# Antibody edits against a gamma-glutamylcyclotransferase AIG2-like domain

The target is a gamma-glutamylcyclotransferase AIG2-like domain-containing protein from Cytophagales.

Target (residues unprefixed): MEYLFVYGTLLSTFPENPFRLFLEKNTQFVGEAFTYGKLFLVDYYPGLIPNNHHENHKVFGEIVNFNGSLDILAYLDEYEDFNSNDISNSLYIRELKECFLLENNKSFNCHTYIYNKNVDNLKFLTNGRFILR

Starting Fv (heavy H:, light L:, each numbered sequentially): VH: QVQLQESGPGLVKPSETLSLTCTVSGGLKSRQTWSWIRQPPGKGLEWIGYILTSGIASYNPSLRSRVTISVDTSKNQFSLKLSSVTAADTAVYYCARAPWLYHNGVSGFDIWGQGTMVTVSS VL: DIQMTQSPSSLSASVGDRVTITCQASQDIYKHLNWYQQKPGKAPKLLIYDADSLQTGVPSRFSGSGSGTDFTFTISSLQPEDIATYYCQQSLRPPLTFGLGTKVDIK

The two are predicted to dock like this:
């Protein structure tokens, strides 16, 4: 069983997103969750950056699970512009990251898309939550 | 150079299914959206939906219950089926391409077919 | 859904006039706004993408500006061949939506 943490445009709050619909058909909802990190507004979508050692910022999202289907990750990699053969030019990098259920703080190692570009000029979302108006 | 051409019947009876095909010369490329857009006579433009070469599609909610868009990469074609048509579905139907940006973003429709008129009449 | 309100619905102007068309989105679309020209019997033609970027091969008298919810399309000096209907369209997210159009005529 593999796990995915979503925190941006793949959240259940975007039901018209065809990739959200793709996730609903191919994954099972586990719960609302967080991971440690900082959230920035890139454009109409957010980016997660790791905390520094003294930081304890949180990014909030959702965990879904799926049964070993690498096809799911290949579709999401295209959506996120992650190319494992050209990591330095990828917009996001997919890594395993520890995520925690809000309900009971149970942890999972989740596939997570980490933003791979400079954030110095981007808006920091201090509440760690992405909402597209 | 990519060119798009619509084909299909110009007349459809009420309650039947409108079926159109767009042939893409130059091939179906990745990182592109392949849309159907319609325009009733004398009226504005309405986006029907798009499909990616992966088969993932997005539909206008106003039409979602009646519309299916499909892709056939072996024929470099994508198609529209609109079921249970009425006179309100009489329009010029265009196929169009726009580059797909990350996270649902779509650039402008930079290539259009010439359009095909579909009349819904008994 | 993101609604696009385009104004005016029609206008008439003389050759050489500056023409301005506005478009308002019902929510923030950043700069994800395109402008199209459509002549009778023809498919729309992309003129401006990303609010202010001129499409290749489009004359420089066409321009766009704005971000967020308020956008402007300008023809700096109207030419006879610019008689057409102009549409704005948001491309931020599905459903992709168009304004109702602005018909531009010569006096």

None of these binders was made or tested, and all structures and binding effects are predictions.

## H:Y50T + H:N104D + L:L92F

H:Y50 grazes P18, H:N104 hydrogen-bonds to N17, and L:L92 packs against Y44. How does this mutant compare with the starting design, the first baseline?

Prediction: Expected affinity falls sharply, and the edits are dropped. No reliable binding pose emerges, so contacts cannot reveal the cause.

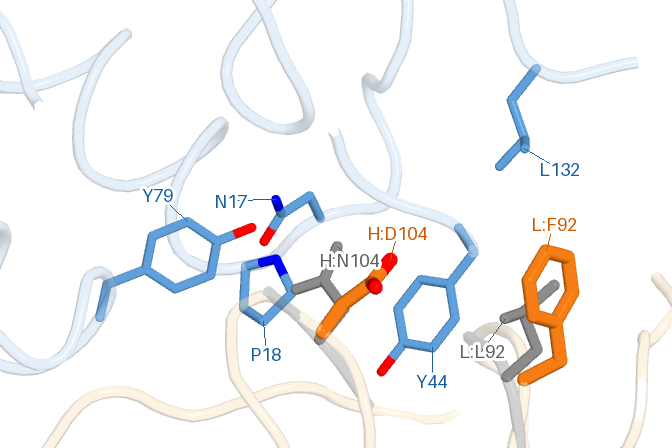
H:N104D + L:L92F near N17, P18 and Y44, with old side chains gray, new ones orange and target residues blue. Here and below, any dashes link polar atoms that lie close in one sampled model; the discussion ignores those that don't recur across predictions.

## H:W100V + L:Y30W

H:W100 rests against F19, E78 and Y79, and L:Y30 against D43 and Y44. What happens when one shrinks and the other grows?

Prediction: The pair is expected to reduce affinity and is discarded. L:W30 additionally reaches L132, but H:V100 makes no stable contact. Valine is probably too short to replace the indole against these helical residues.

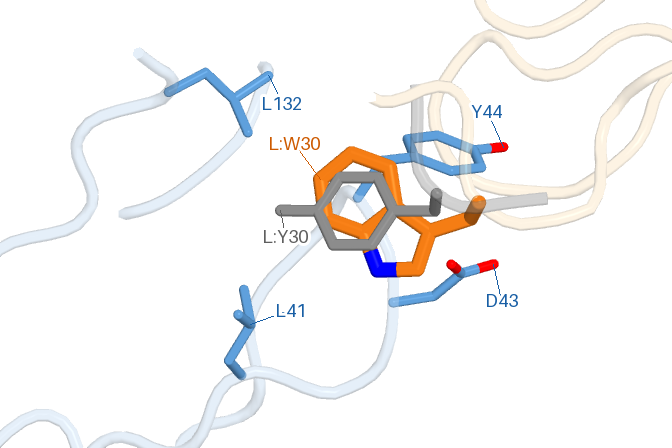
L:Y30W with L41, D43, Y44 and L132.

## H:Y102H + H:H103L + L:P94R

H:Y102 touches D81 and L91, and its backbone hydrogen-bonds to Y44. H:H103 hydrogen-bonds to T9 and E80 amid Y44, Y45, Y79 and Y92. L:P94 has no lasting contact. What follows from changing all three?

Prediction: The mutant is predicted to be strongly deleterious, with no dependable pose, so the baseline stands. Leucine cannot make histidine's side-chain hydrogen bonds, which may contribute.

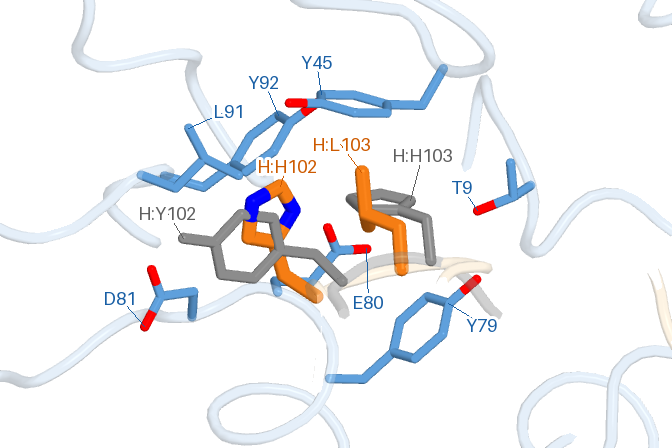
H:H103L + H:Y102H near T9, Y45, E80 and D81.

## H:L52I + H:S54T + L:L92W

H:L52 lies against F19, H:S54 against Y75, and L:L92 against Y44. What do two β-branched residues and a tryptophan bring?

Prediction: Predicted affinity falls, and nothing is kept. H:I52 retains F19, but H:T54 only brushes Y75. L:W92 spans D43, Y44 and L132 while L:Y30 loses D43 and Y44, suggesting that the indole displaces its neighbor.

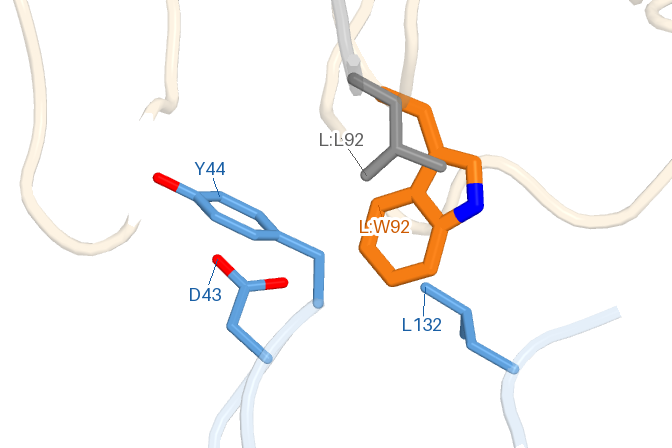
L:L92W with D43, Y44 and L132.

## H:W100Y + H:L101I + L:Y30I

H:W100 covers F19, E78 and Y79, H:L101 skims Y44, and L:Y30 meets D43 and Y44. How does this combination fare?

Prediction: It is expected to reduce affinity greatly and is set aside. No trustworthy pose is found, though lost aromatic surface at H:100 and L:30 is a plausible cause.

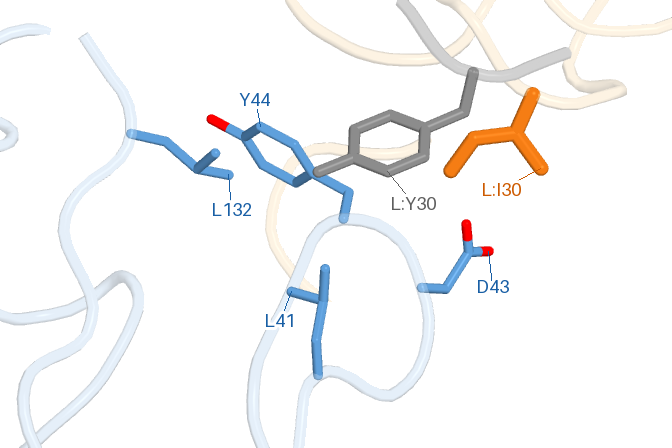
L:Y30I near D43, Y44 and L132.

## H:Y102L + H:G105W

Both old residues hydrogen-bond to Y44 through their backbones, and H:Y102 also contacts D81 and L91. What do leucine and tryptophan do here?

Prediction: They are predicted to be deleterious, leaving the baseline unchanged. Both backbone bonds survive, H:W105 packs against Y44, and H:L102 trades D81 for Y45. H:H103 loses its bond to T9, perhaps because the loop shifts.

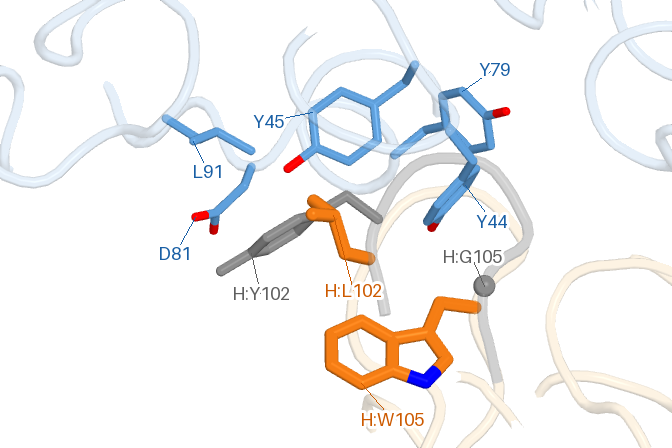
H:Y102L + H:G105W with Y44, Y45, D81 and L91.

## H:Y50L + L:L92G

H:Y50 sits at the edge of P18, while L:L92 leans on Y44. What is the effect of smaller residues?

Prediction: Predicted affinity drops steeply, no credible pose remains, and both edits are dropped. Glycine leaves no side chain for Y44, though losing H:Y50 may matter as much.

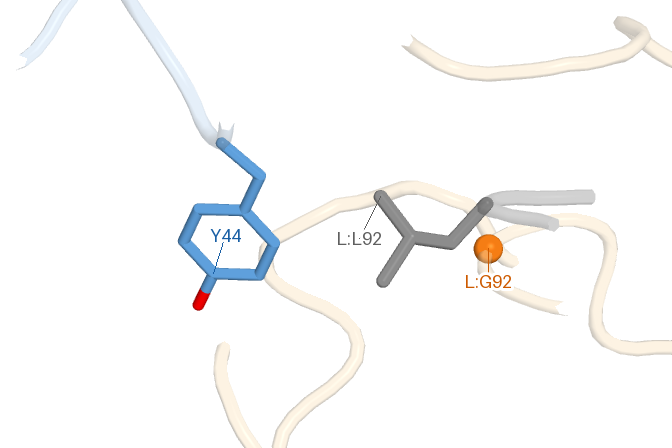
L:L92G beside Y44.

## H:A57N + H:H103W

H:A57 makes slight contact with P18. H:H103 bonds to T9 and E80 among four target tyrosines. How do larger residues compare?

Prediction: The mutant is predicted to be highly deleterious and is not retained. Its pose is uncertain, but tryptophan may be too bulky for histidine's pocket.

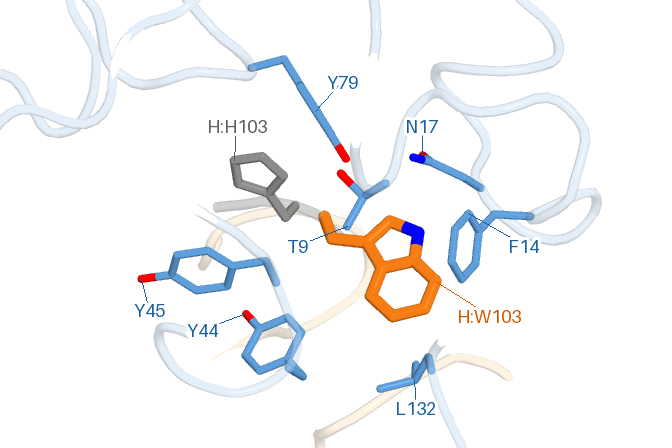
H:H103W near T9, Y44, Y45 and Y79.

## H:S54N + L:L92I

H:S54 touches Y75, and L:L92 touches Y44. What comes of an amide at one and an isomer at the other?

Prediction: The pair is expected to enhance affinity and becomes the baseline. Both contacts persist, and H:N54 adds a hydrogen bond to E78, plausibly through its longer reach. H:H103 gains a backbone bond with Y79 but loses Y44 packing, and H:N104 loses its bond to N17. Neither edit's share is isolated.

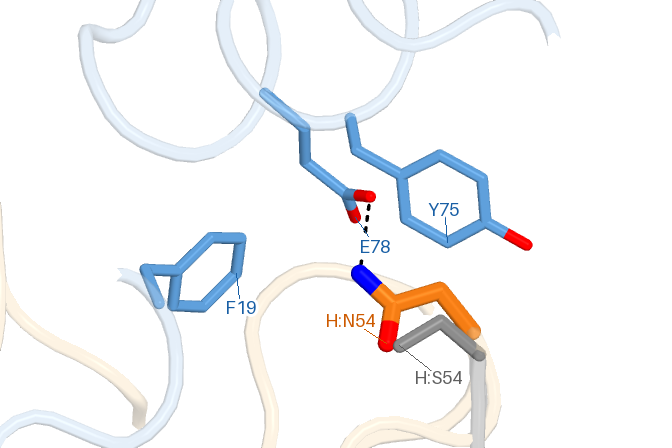
H:S54N with F19, Y75 and E78.

## H:Y50L + H:I56V + H:S58R

All three old residues now pack against P18, with H:I56 also reaching F19, F22 and Y75. How does reshaping this patch turn out?

Prediction: A large loss of affinity is expected, with no reliable pose, and the baseline holds. Valine may underfill the hydrophobic patch, or arginine may crowd it.

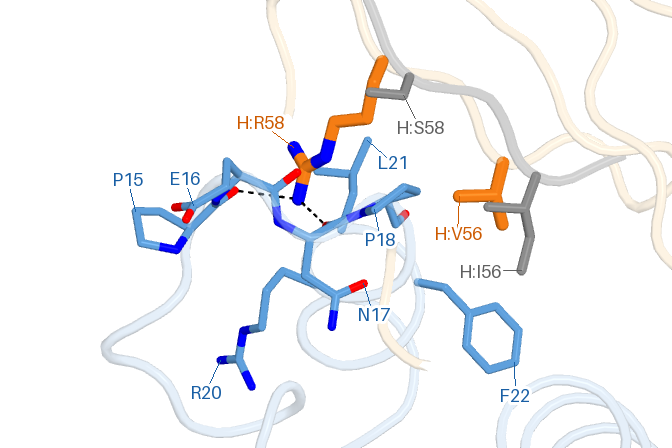
H:S58R + H:I56V near P18 and F22.

## H:N54Y + H:A57R + H:S58H

H:N54 touches Y75 and bonds to E78, H:A57 grazes P18, and H:S58 rests on P18. What does added bulk do?

Prediction: Predicted affinity falls markedly, so the edits are discarded. No pose is dependable. Three larger side chains may not fit against the helices.

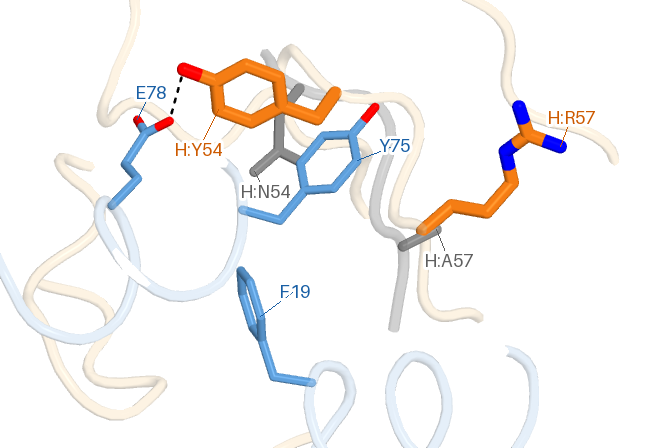
H:N54Y + H:A57R near F19, Y75 and E78.

## H:W100Y + L:Y30F + L:I92L

H:W100 contacts F19, E78 and Y79, L:Y30 contacts D43 and Y44, and L:I92 contacts Y44. How do these conservative swaps fare?

Prediction: They are expected to reduce affinity and are not adopted. L:L92 keeps Y44, and L:F30 exchanges D43 for L132. H:Y100 loses steady contact, suggesting that a single ring cannot stand in for the indole.

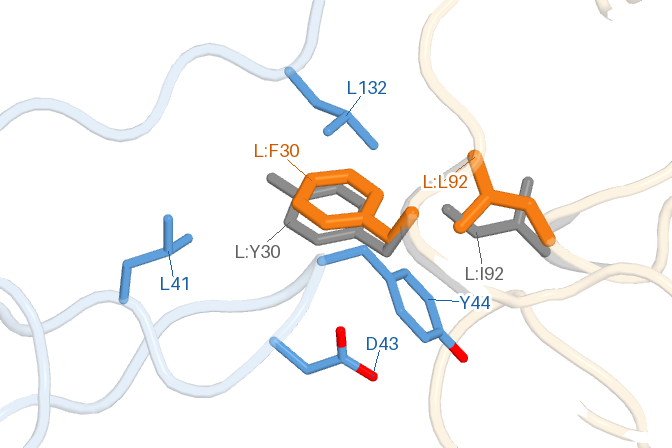
L:Y30F + L:I92L with D43, Y44 and L132.

## H:R31K + H:Y102H + H:N104E

H:R31 bonds to the E78 backbone. H:Y102 packs against Y45, D81 and L91, with a backbone bond to Y44. H:N104 touches N17. What results from these edits?

Prediction: Predicted affinity rises substantially, making this the new baseline. H:K31 keeps its bond and adds a salt bridge to D81. H:E104 keeps N17, forms a salt bridge with R133, and packs against Y44, bonding to it through the backbone. H:H102 retains its packing without the backbone bond.

The two charge pairs probably outweigh the loss of H:H103's bond to T9 and L:R93's approach to the like-charged R133. Since H:Y102H also appeared in a strongly deleterious mutant, it earns no individual credit.

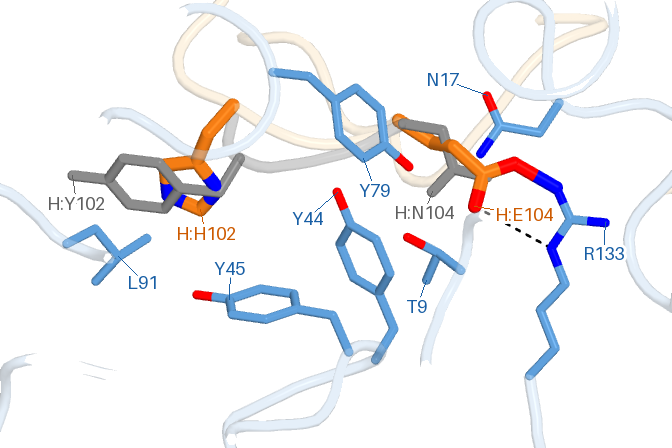
H:Y102H + H:N104E with N17, Y44, Y45 and R133.

## H:Y50R + L:Y30M

H:Y50 again only brushes P18, while L:Y30 lies against D43 and Y44. What happens with two flexible replacements?

Prediction: The pair is predicted to be severely deleterious and is dropped. H:R50 has no stable contact, and L:M30 keeps only D43, presumably missing a ring to set against Y44. Every mutant replacing H:Y50 fares much worse, which its sparse contacts do not explain.

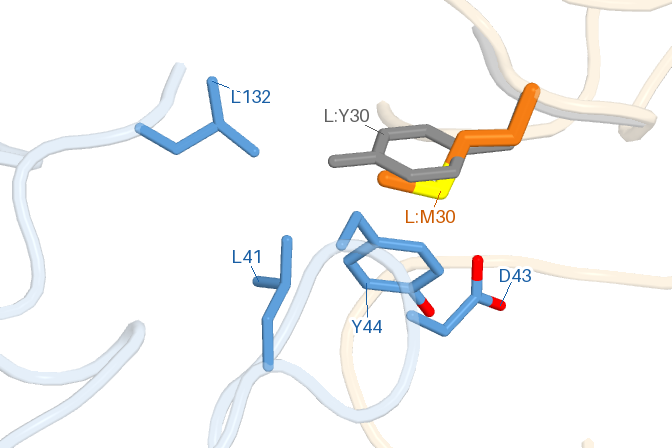
L:Y30M with D43, Y44 and L132.

## H:E104N + H:G105A

H:E104 engages N17, Y44 and R133, and the H:G105 backbone bonds to Y44. What follows from restoring asparagine and adding a methyl?

Prediction: Expected affinity falls sharply, and the baseline stays. H:A105 keeps the bond and packs against Y44. H:N104 bonds to N17 and touches P18 but gives up Y44 and R133. This supports a role for the salt bridge, although alanine may also strain the loop.

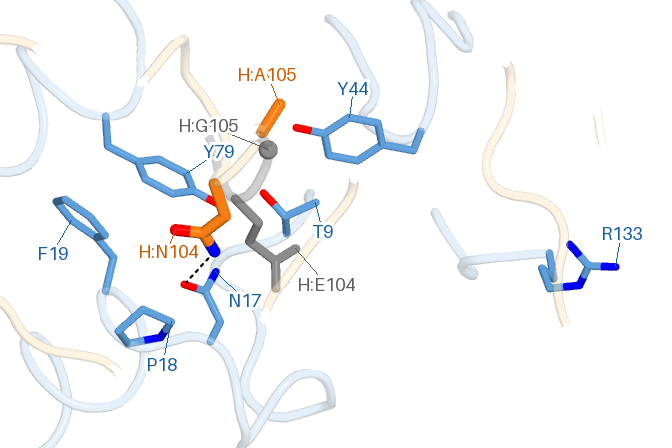
H:E104N + H:G105A with N17, P18, Y44 and R133.

## H:H102R + H:G105N

H:H102 packs against Y45, D81 and L91, beside H:G105's backbone bond to Y44. How do longer polar residues compare?

Prediction: They are expected to reduce affinity and are not kept. H:R102 gains a backbone bond to Y44 but loses D81, despite its opposite charge. H:N105 adds packing and another bond to Y44. Those gains leave the decline unexplained, though the loop may prefer glycine's flexibility.

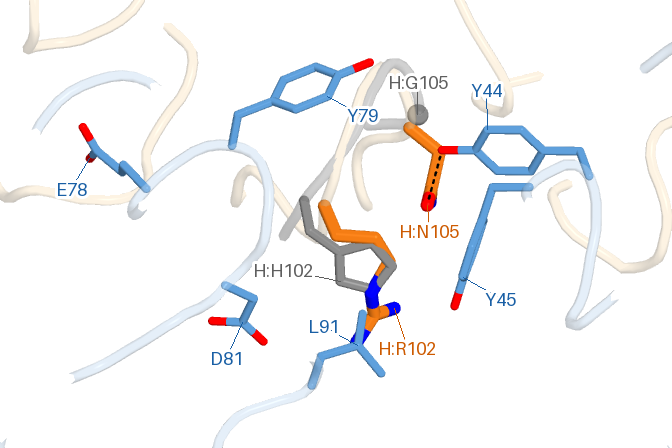
H:H102R + H:G105N with Y44, Y45, D81 and L91.

## The overall best design

The best design carries H:R31K + H:S54N + H:Y102H + H:N104E + L:L92I. Its interface is confidently modelled, and its predicted affinity is far above the start's.

Final Fv: VH: QVQLQESGPGLVKPSETLSLTCTVSGGLKSKQTWSWIRQPPGKGLEWIGYILTNGIASYNPSLRSRVTISVDTSKNQFSLKLSSVTAADTAVYYCARAPWLHHEGVSGFDIWGQGTMVTVSS VL: DIQMTQSPSSLSASVGDRVTITCQASQDIYKHLNWYQQKPGKAPKLLIYDADSLQTGVPSRFSGSGSGTDFTFTISSLQPEDIATYYCQQSIRPPLTFGLGTKVDIK

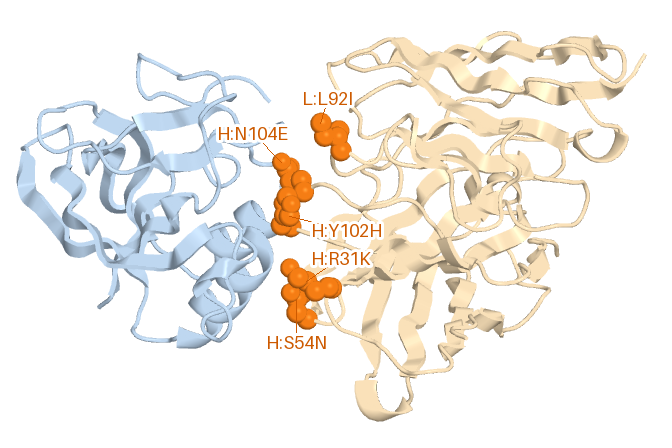
The final complex, with the target pale blue, the binder pale orange and changed side chains as orange spheres.

## What this target wants

The predictions favor a CDR-H3 with tryptophan at H:100 against F19, E78 and Y79, and histidine at H:103, bonding to E80 among the tyrosines. A ring at H:102 meets Y45, D81 and L91. Target Y44 is a hub, held by the H:E104 and H:G105 backbones, aromatic L:Y30 and aliphatic L:I92, while L:H32 bonds to neighboring D43.

Complementary polar groups are also favored: H:K31 for D81, H:E104 for R133 and H:N54 for E78. Hydrophobic H:L52 and H:I56 cover the helical patch around F19.

The predictions argue against replacing H:Y50, H:W100, H:H103, H:G105 or L:Y30, and against bulk at H:54, H:57, H:58 or L:92. Because every mutant combines edits, these preferences are inferences, and added contacts alone do not ensure higher predicted affinity.